The target is 50S ribosomal protein L18e from a Candidatus Bathyarchaeota archaeon: MSRSPELRSRAARKVLLAVEESAKHSRFWKSVEEILSKSRSRRAEVNIGKIARLTKPGDKIVVPGKVLGGGSIKHAVTVAALSFSSTALNKLRAAGCNVMQIDEFAKVEPKGSGVKIIV

The starting binder is a nanobody, numbered sequentially along its chain: QVQLQESGGGLVQAGGSLRLSCAASERTFSIEVMGWFRQGPGKEREFAAAILLGYGITYYADSVKGRFTISRDNDKNTVYLQMNSLKPDDTAVYYCAATEAPVQGDEIRPSDFDYWGQGTQVTVSS

Computed backbone of the complex, before any changes:
Amino acid sequence: MSRSPELRSRAARKVLLAVEESAKHSRFWKSVEEILSKSRSRRAEVNIGKIARLTKPGDKIVVPGKVLGGGSIKHAVTVAALSFSSTALNKLRAAGCNVMQIDEFAKVEPKGSGVKIIV
Amino acid sequence: QVQLQESGGGLVQAGGSLRLSCAASERTFSIEVMGWFRQGPGKEREFAAAILLGYGITYYADSVKGRFTISRDNDKNTVYLQMNSLKPDDTAVYYCAATEAPVQGDEIRPSDFDYWGQGTQVTVSS
């Protein structure tokens, strides 16, 4: 049986509330907020291969959705997302990446200066 | 390879309106962002507007916010720039641009875009 909708809703609400606060003062976080407010079927699903092609070592990125394990990455980036597949986590950790939830990242980078959105 | 074709430029009096169009070639690839840049006489090419094609989320330079509206068609192959309340300072060559690269909300620069149209002249007389 899947977990109750309230538990999943509570986690998603926590992320959205943090992003909403940051969006008051950040065009970057406003963009993230708008994407996260779309229906669940339109949220991003991004393979690590795409992250690798579109980033350089040391980049910070937000995926407003799920990171999937397809492809490979050989350089370290900071990646924030709603969720990560177990394969994606393993590959990101092996490359030395920092992996975060979006609400945690919003506290560290409240303006999102220099941060990229990958969808 | 993506090819971009602009149309809709021309001469207009201050306070008037123009609508620019940009069609992308039909190719199998992952274009995520389309937008418009402009280059006035003696100036560097600067950002005007962009749209995240999959989500319809729009970005505007402060100088055009409230006057320009970027939109897309249902097939996501064509974007439009509706330009209202035009001023002589809006006179420029307008370039359509496209990229699969990530979106940055704090700064959008010409170097962030991979594909460019040839440009269309917009002239706003006083």
């Amino acid at each position: 049986m899947s977990r109750s909708p309230e538990l999943r809703s509570r986690a998603a609400r926590k992320v959205l509330l943090a992003v909403e606060e940051s969006a008051k003062h950040s065009r970057f976080w406003k963009s993230v907020e708008e994407i996260l407010s779309k229906s669940r079927s339109r949220r991003a699903e991004v393979n690590i291969g795409k992250i690798a092609r579109l980033t350089k070592p040391g980049d910070k990125i937000v995926v407003p959705g799920k990171v999937l394990g397809g492809g490979s990455i050989k350089h370290a980036v900071t990646v924030a997302a709603l969720s990560f597949s177990s394969t994606a986590l393993n590959k990101l950790r092996a490359a030395g990446c920092n992996v975060m939830q979006i609400d945690e990242f919003a506290k560290v980078e409240p303006k999102g200066s220099g941060v990229k959105i990958i969808v | 390879q993506v090819q971009l074709q602009e149309s809709g430029g021309g001469l207009v009096q201050a306070g008037g309106s123009l609508r620019l169009s940009c069609a992308a070639s039909e190719r199998t690839f992952s274009i995520e962002v389309m937008g418009w840049f402009r280059q006035g006489p003696g100036k560097e090419r600067e950002f005007a507007a962009a749209i995240l094609l999959g989500y319809g989320i729009t970005y505007y330079a402060d100088s055009v916010k409230g006057r320009f509206t970027i939109s897309r068609d249902n097939d996501k192959n064509t974007v439009y720039l509706q330009m209202n309340s035009l001023k002589p300072d809006d006179t420029a060559v307008y370039y359509c641009a496209a990229t699969e690269a990530p979106v940055q909300g704090d700064e959008i620069r010409p170097s962030d875009f991979d594909y460019w149209g040839q440009g269309t002249q917009v002239t706003v007389s006083s």

All structures and binding effects here are model predictions, and experiments might show otherwise.

The first round changes Y to K at position 59 in the binder's CDR2, where the tyrosine rests against target S31 and hydrogen-bonds to it. Will the binder be predicted to engage the target more strongly? No, far less strongly. The model cannot place the variant reliably, so the starting design remains the reference. Lysine probably cannot replace the ring and its hydroxyl.

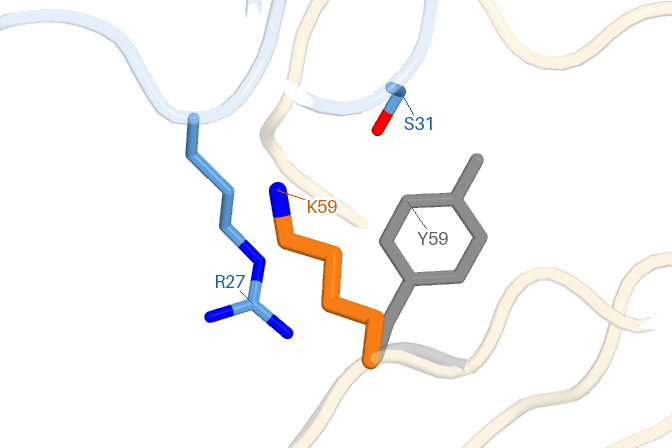
Y to K at position 59, overlaid on the earlier pose near target R27 and S31, with the old side chain gray, the new one orange and the target blue. Throughout, dashed lines are the polar contacts of just the one model drawn; the description keeps to bonds found in a majority of the models.

Next, CDR3 takes E to S at position 100 and D to I at position 106. The glutamate forms a salt bridge with target R53, and the aspartate lies against target S113. Is binding predicted to be better? No, much worse. No dependable pose emerges. Removing two acids may be costly against this basic surface, though their effects cannot be separated.

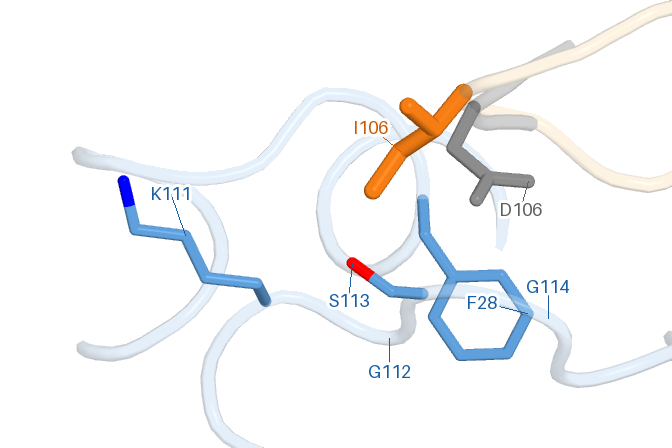
D to I at position 106, near target F28 and S113.

This round combines L to M at position 52, G to D at 54, I to H at 57 and Q to F at 104. On the target, the leucine contacts I35, the glycine hydrogen-bonds through its backbone to R42, the isoleucine contacts E34 and I35, and the glutamine grazes V115 and K116. Does the set reduce the binder's predicted hold? Yes, greatly. The pose becomes uncertain, perhaps because packing around target I35 is disturbed, but no single change can be blamed.

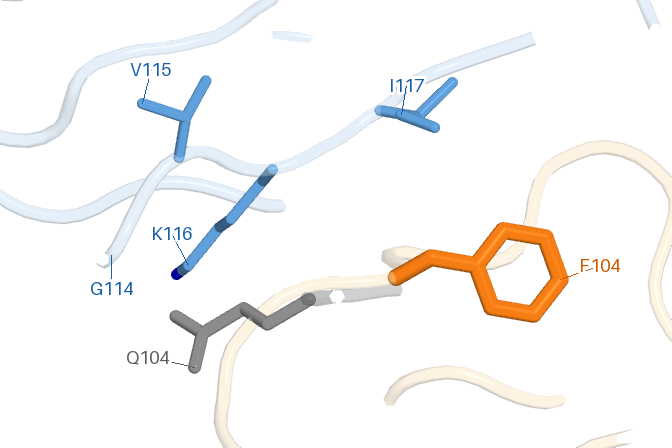
Q to F at position 104, beside target G114 through I117.

Now T to Q at position 58, which only brushes target R27, accompanies E to H at position 100, the partner of target R53. Is this a predicted gain, loss or neutral step? A loss. The binder has no reliable placement. Mostly uncharged histidine would be a poor partner for arginine, although the glutamine may also contribute.

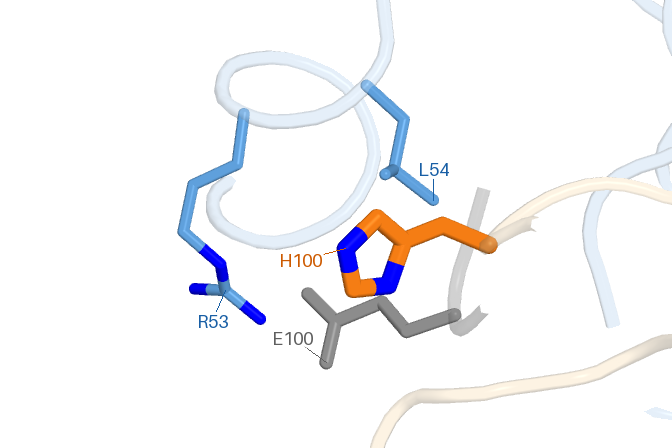
E to H at position 100, beside target R53 and L54.

The next change is Y to L at position 55 in CDR2. This tyrosine nestles against target I35, R42 and V119 and hydrogen-bonds to the backbone of R42 and A44. Is leucine predicted to be harmful or helpful? Very harmful, apparently. The model settles on no pose. Leucine keeps the hydrophobic character, so the site probably needs the ring's reach, the hydroxyl or both.

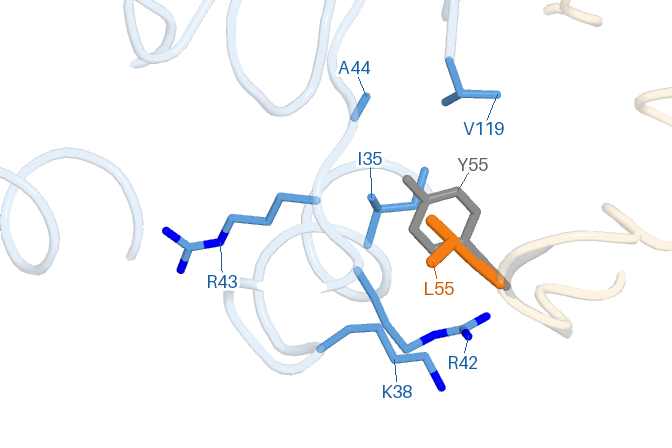
Y to L at position 55, overlaid on the earlier pose near target I35, R42, A44 and V119.

Another round pairs I to L at position 57, against target E34 and I35, with D to T at position 106, against target S113. Is the variant predicted to bind worse than the reference? Yes, far worse. Its placement is unresolved, leaving open whether the altered branching or the lost charge matters more.

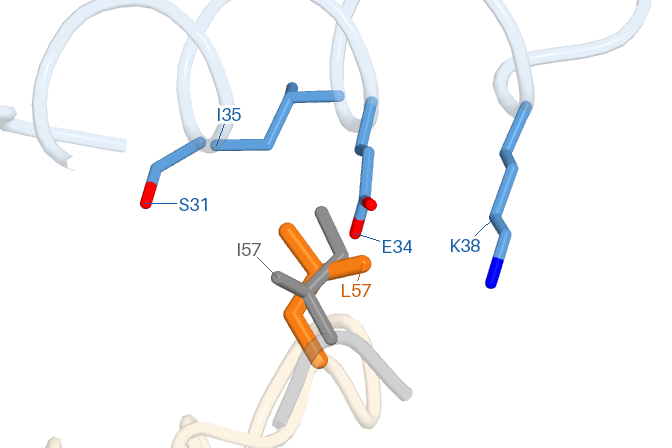
I to L at position 57, near target E34, I35 and K38.

E to K at position 100 comes alone, replacing the acid that pairs with target R53. Will modelled engagement be stronger? No, far weaker. There is no trustworthy pose, and lysine would probably repel the arginine. Serine, histidine and lysine all lack the negative charge, which suggests that this position needs an acid.

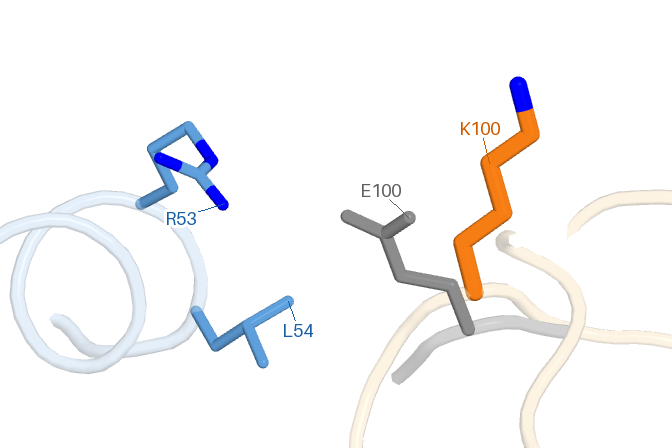
E to K at position 100, beside target R53 and L54.

The following round makes G to P at position 54, Y to I at 55, I to N at 57 and D to Y at 106. The old residues meet the target at R42, the I35/R42/A44/V119 patch, E34/I35 and S113, respectively. Is binding expected to be better? No, far worse. Again the binder cannot be placed with confidence. Losing its Y55 could be enough, judging by the leucine variant, but the other changes may add to the cost.

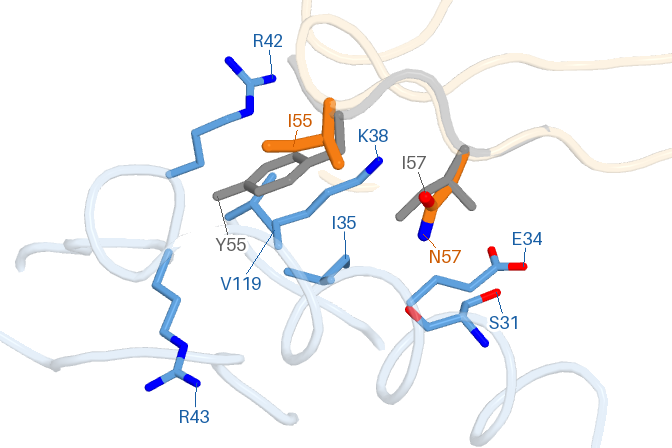
Y to I at position 55 and I to N at 57, overlaid on the earlier pose near target E34, I35, R42 and V119.

Next come F to S at position 29 in CDR1, which has no lasting target contact, and P to L at position 102 in CDR3, which sits against target L54, K116 and I118. Does the pair reduce the predicted hold? No, the hold becomes much firmer, and this variant is now the reference. Binder L102 lies against target I117 and forms a backbone-to-backbone hydrogen bond with it, while binder I57 gains contact with target K38. Unlike proline, leucine has a backbone NH, which may help the loop pair with that strand. Binder S29 still makes no steady contact, but an indirect contribution cannot be excluded.

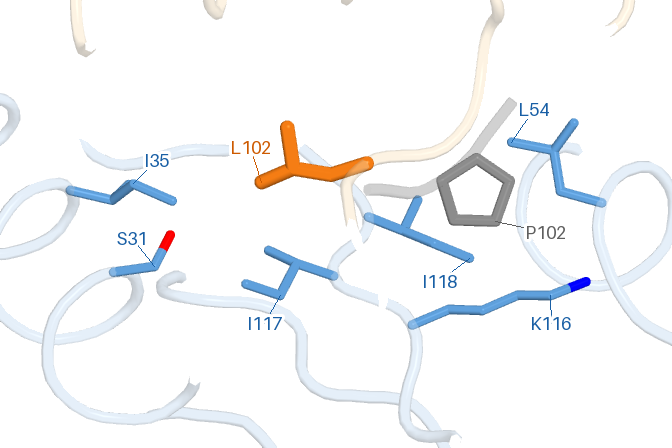
P to L at position 102, near target L54 and K116 through I118.

On that reference come S to N at position 30, G to S at 54, G to D at 56 and Q to I at 104. Neither of the first two has a steady contact here, while binder G56 grazes target K38 and binder Q104 grazes target G114 and V115. Is the predicted result a gain, a loss or neutral? A gain, and all four changes carry forward. Binder I104 settles against target R27 and F28, binder S54 makes a backbone hydrogen bond to target R42, and binder Y55 regains its bond to that residue's backbone. The new N30 and D56 only brush target R53 and K38, respectively. Added nonpolar contact and a better-anchored CDR2 are plausible reasons, though neither is isolated.

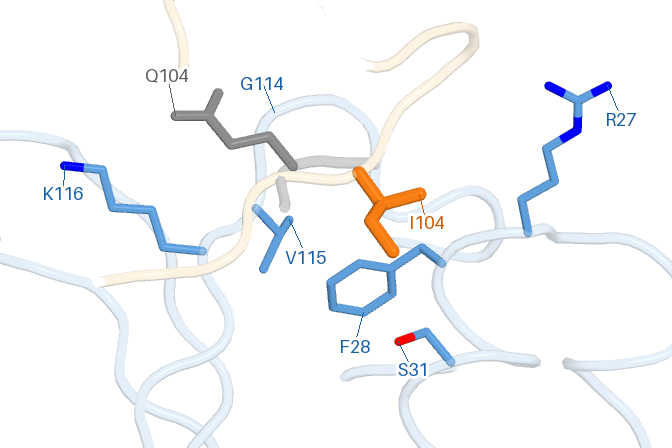
Q to I at position 104, near target R27, F28, G114 and V115.

Now Y to I at position 59 replaces the ring that contacts and hydrogen-bonds to target S31. Is it harmful or helpful in the model? Very harmful, apparently. The isoleucine leans on target R27 instead. Binder I104 gains a backbone bond with target V115, but binder Y55 loses its bond to target R42 and binder L102 its packing against target I117. As with lysine, losing the tyrosine seems to unsettle the wider interface.

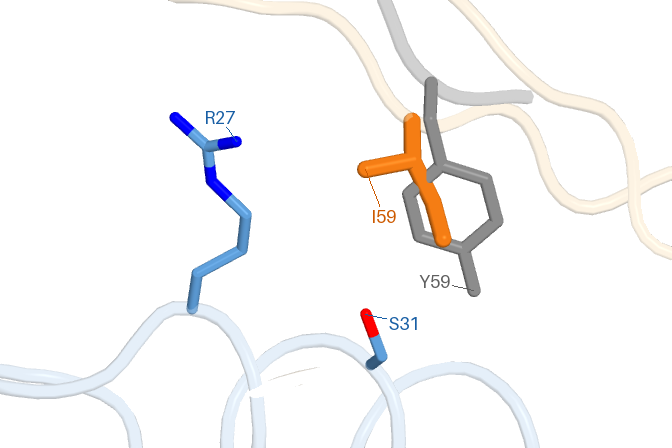
Y to I at position 59, near target R27 and S31.

This round takes S to G at position 54, which bonds to target R42, and V to R at position 103, which rests on target G114 and K116. Is predicted binding worse than the reference's? Yes, worse. The glycine only skims R42, and the arginine lies against the similarly charged K116. The lost bond, charge repulsion or both could be responsible.

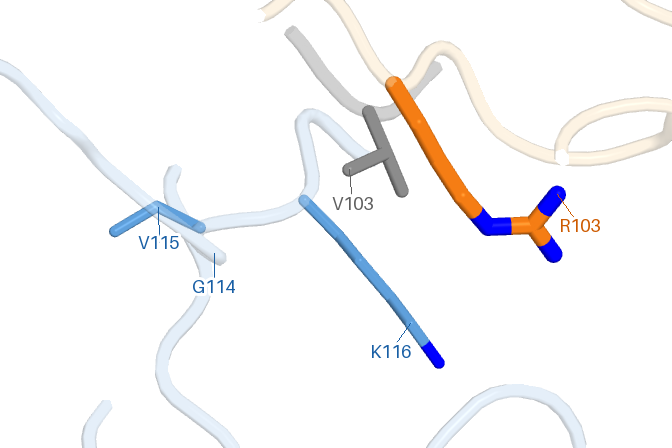
V to R at position 103, beside target G114 through K116.

Next are E to K at position 32, S to G at 54, V to N at 103 and I to Q at 104. On the target, the glutamate pairs with K50 and touches V119, the serine bonds to R42, the valine contacts G114 and K116, and the isoleucine contacts R27 and F28. Will predicted engagement be stronger? No, far weaker. The lysine keeps only the V119 contact, the glycine has no steady partner, the asparagine merely grazes V115 through I117, and the glutamine shifts to G114 and V115. These losses may well add up.

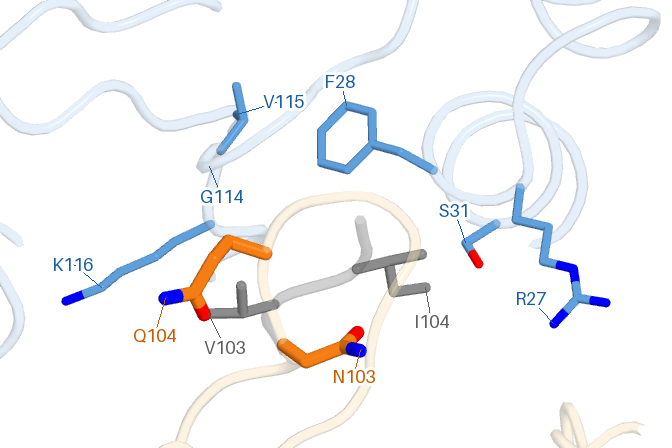
I to Q at position 104 and V to N at 103, near target R27, F28 and G114 through K116.

G to N at position 105 changes a CDR3 residue that lightly touches target R27, S113 and G114. Is binding predicted to be better? Yes, better, making this the reference. The asparagine rests against target S113, probably supplying contact that glycine, with no side chain, cannot.

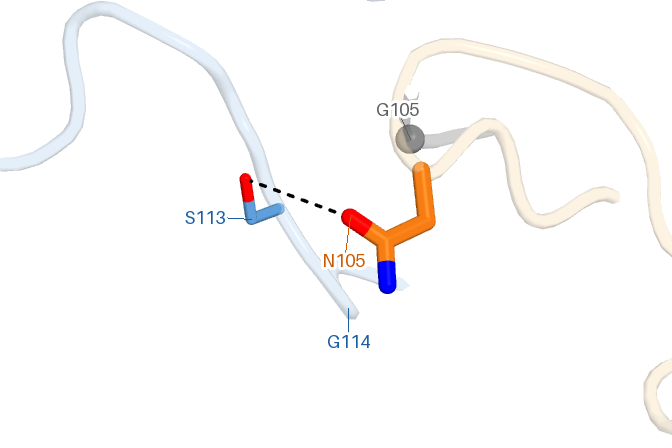
G to N at position 105, beside target S113 and G114.

N to S at position 30 restores the original CDR1 residue where asparagine brushes target R53. Does it reduce the predicted hold? No, the hold is about the same, and the reference keeps N30. Serine brushes R53 too, suggesting that the asparagine contributed little when it arrived.

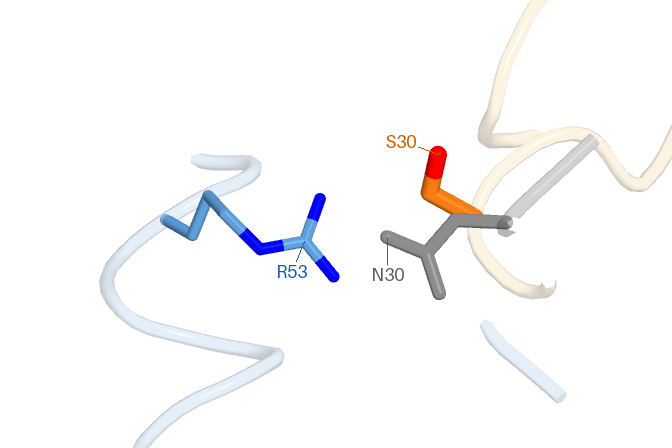
N to S at position 30, near target R53.

The best design overall carries S29, N30, S54, D56, L102, I104 and N105. It has a confidently modelled interface and is predicted to bind far better than the start: QVQLQESGGGLVQAGGSLRLSCAASERTSNIEVMGWFRQGPGKEREFAAAILLSYDITYYADSVKGRFTISRDNDKNTVYLQMNSLKPDDTAVYYCAATEALVINDEIRPSDFDYWGQGTQVTVSS

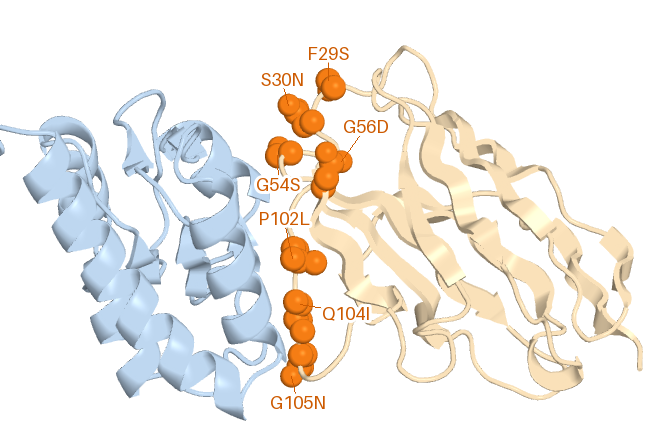
The final complex, with the target pale blue, the binder pale orange and side chains that differ from the start as orange spheres.

Against this target, the predictions favor tyrosines at binder positions 55 and 59, combining packing with hydrogen bonds to the target's R42/A44 backbone and S31, respectively. They favor an acid at binder position 100, facing target R53, and asparagine over glycine at 105, against target S113. With less certainty, because the changes came in groups, they favor binder S54 bonding to target R42, L52 and I57 over target I35, and nonpolar L102, V103 and I104 along the target's G114 to I117 stretch and F28, with backbone pairing to I117. They argue against replacing either tyrosine with an aliphatic side chain, and against placing positive charge opposite target R53 or, more tentatively, K50 and K116.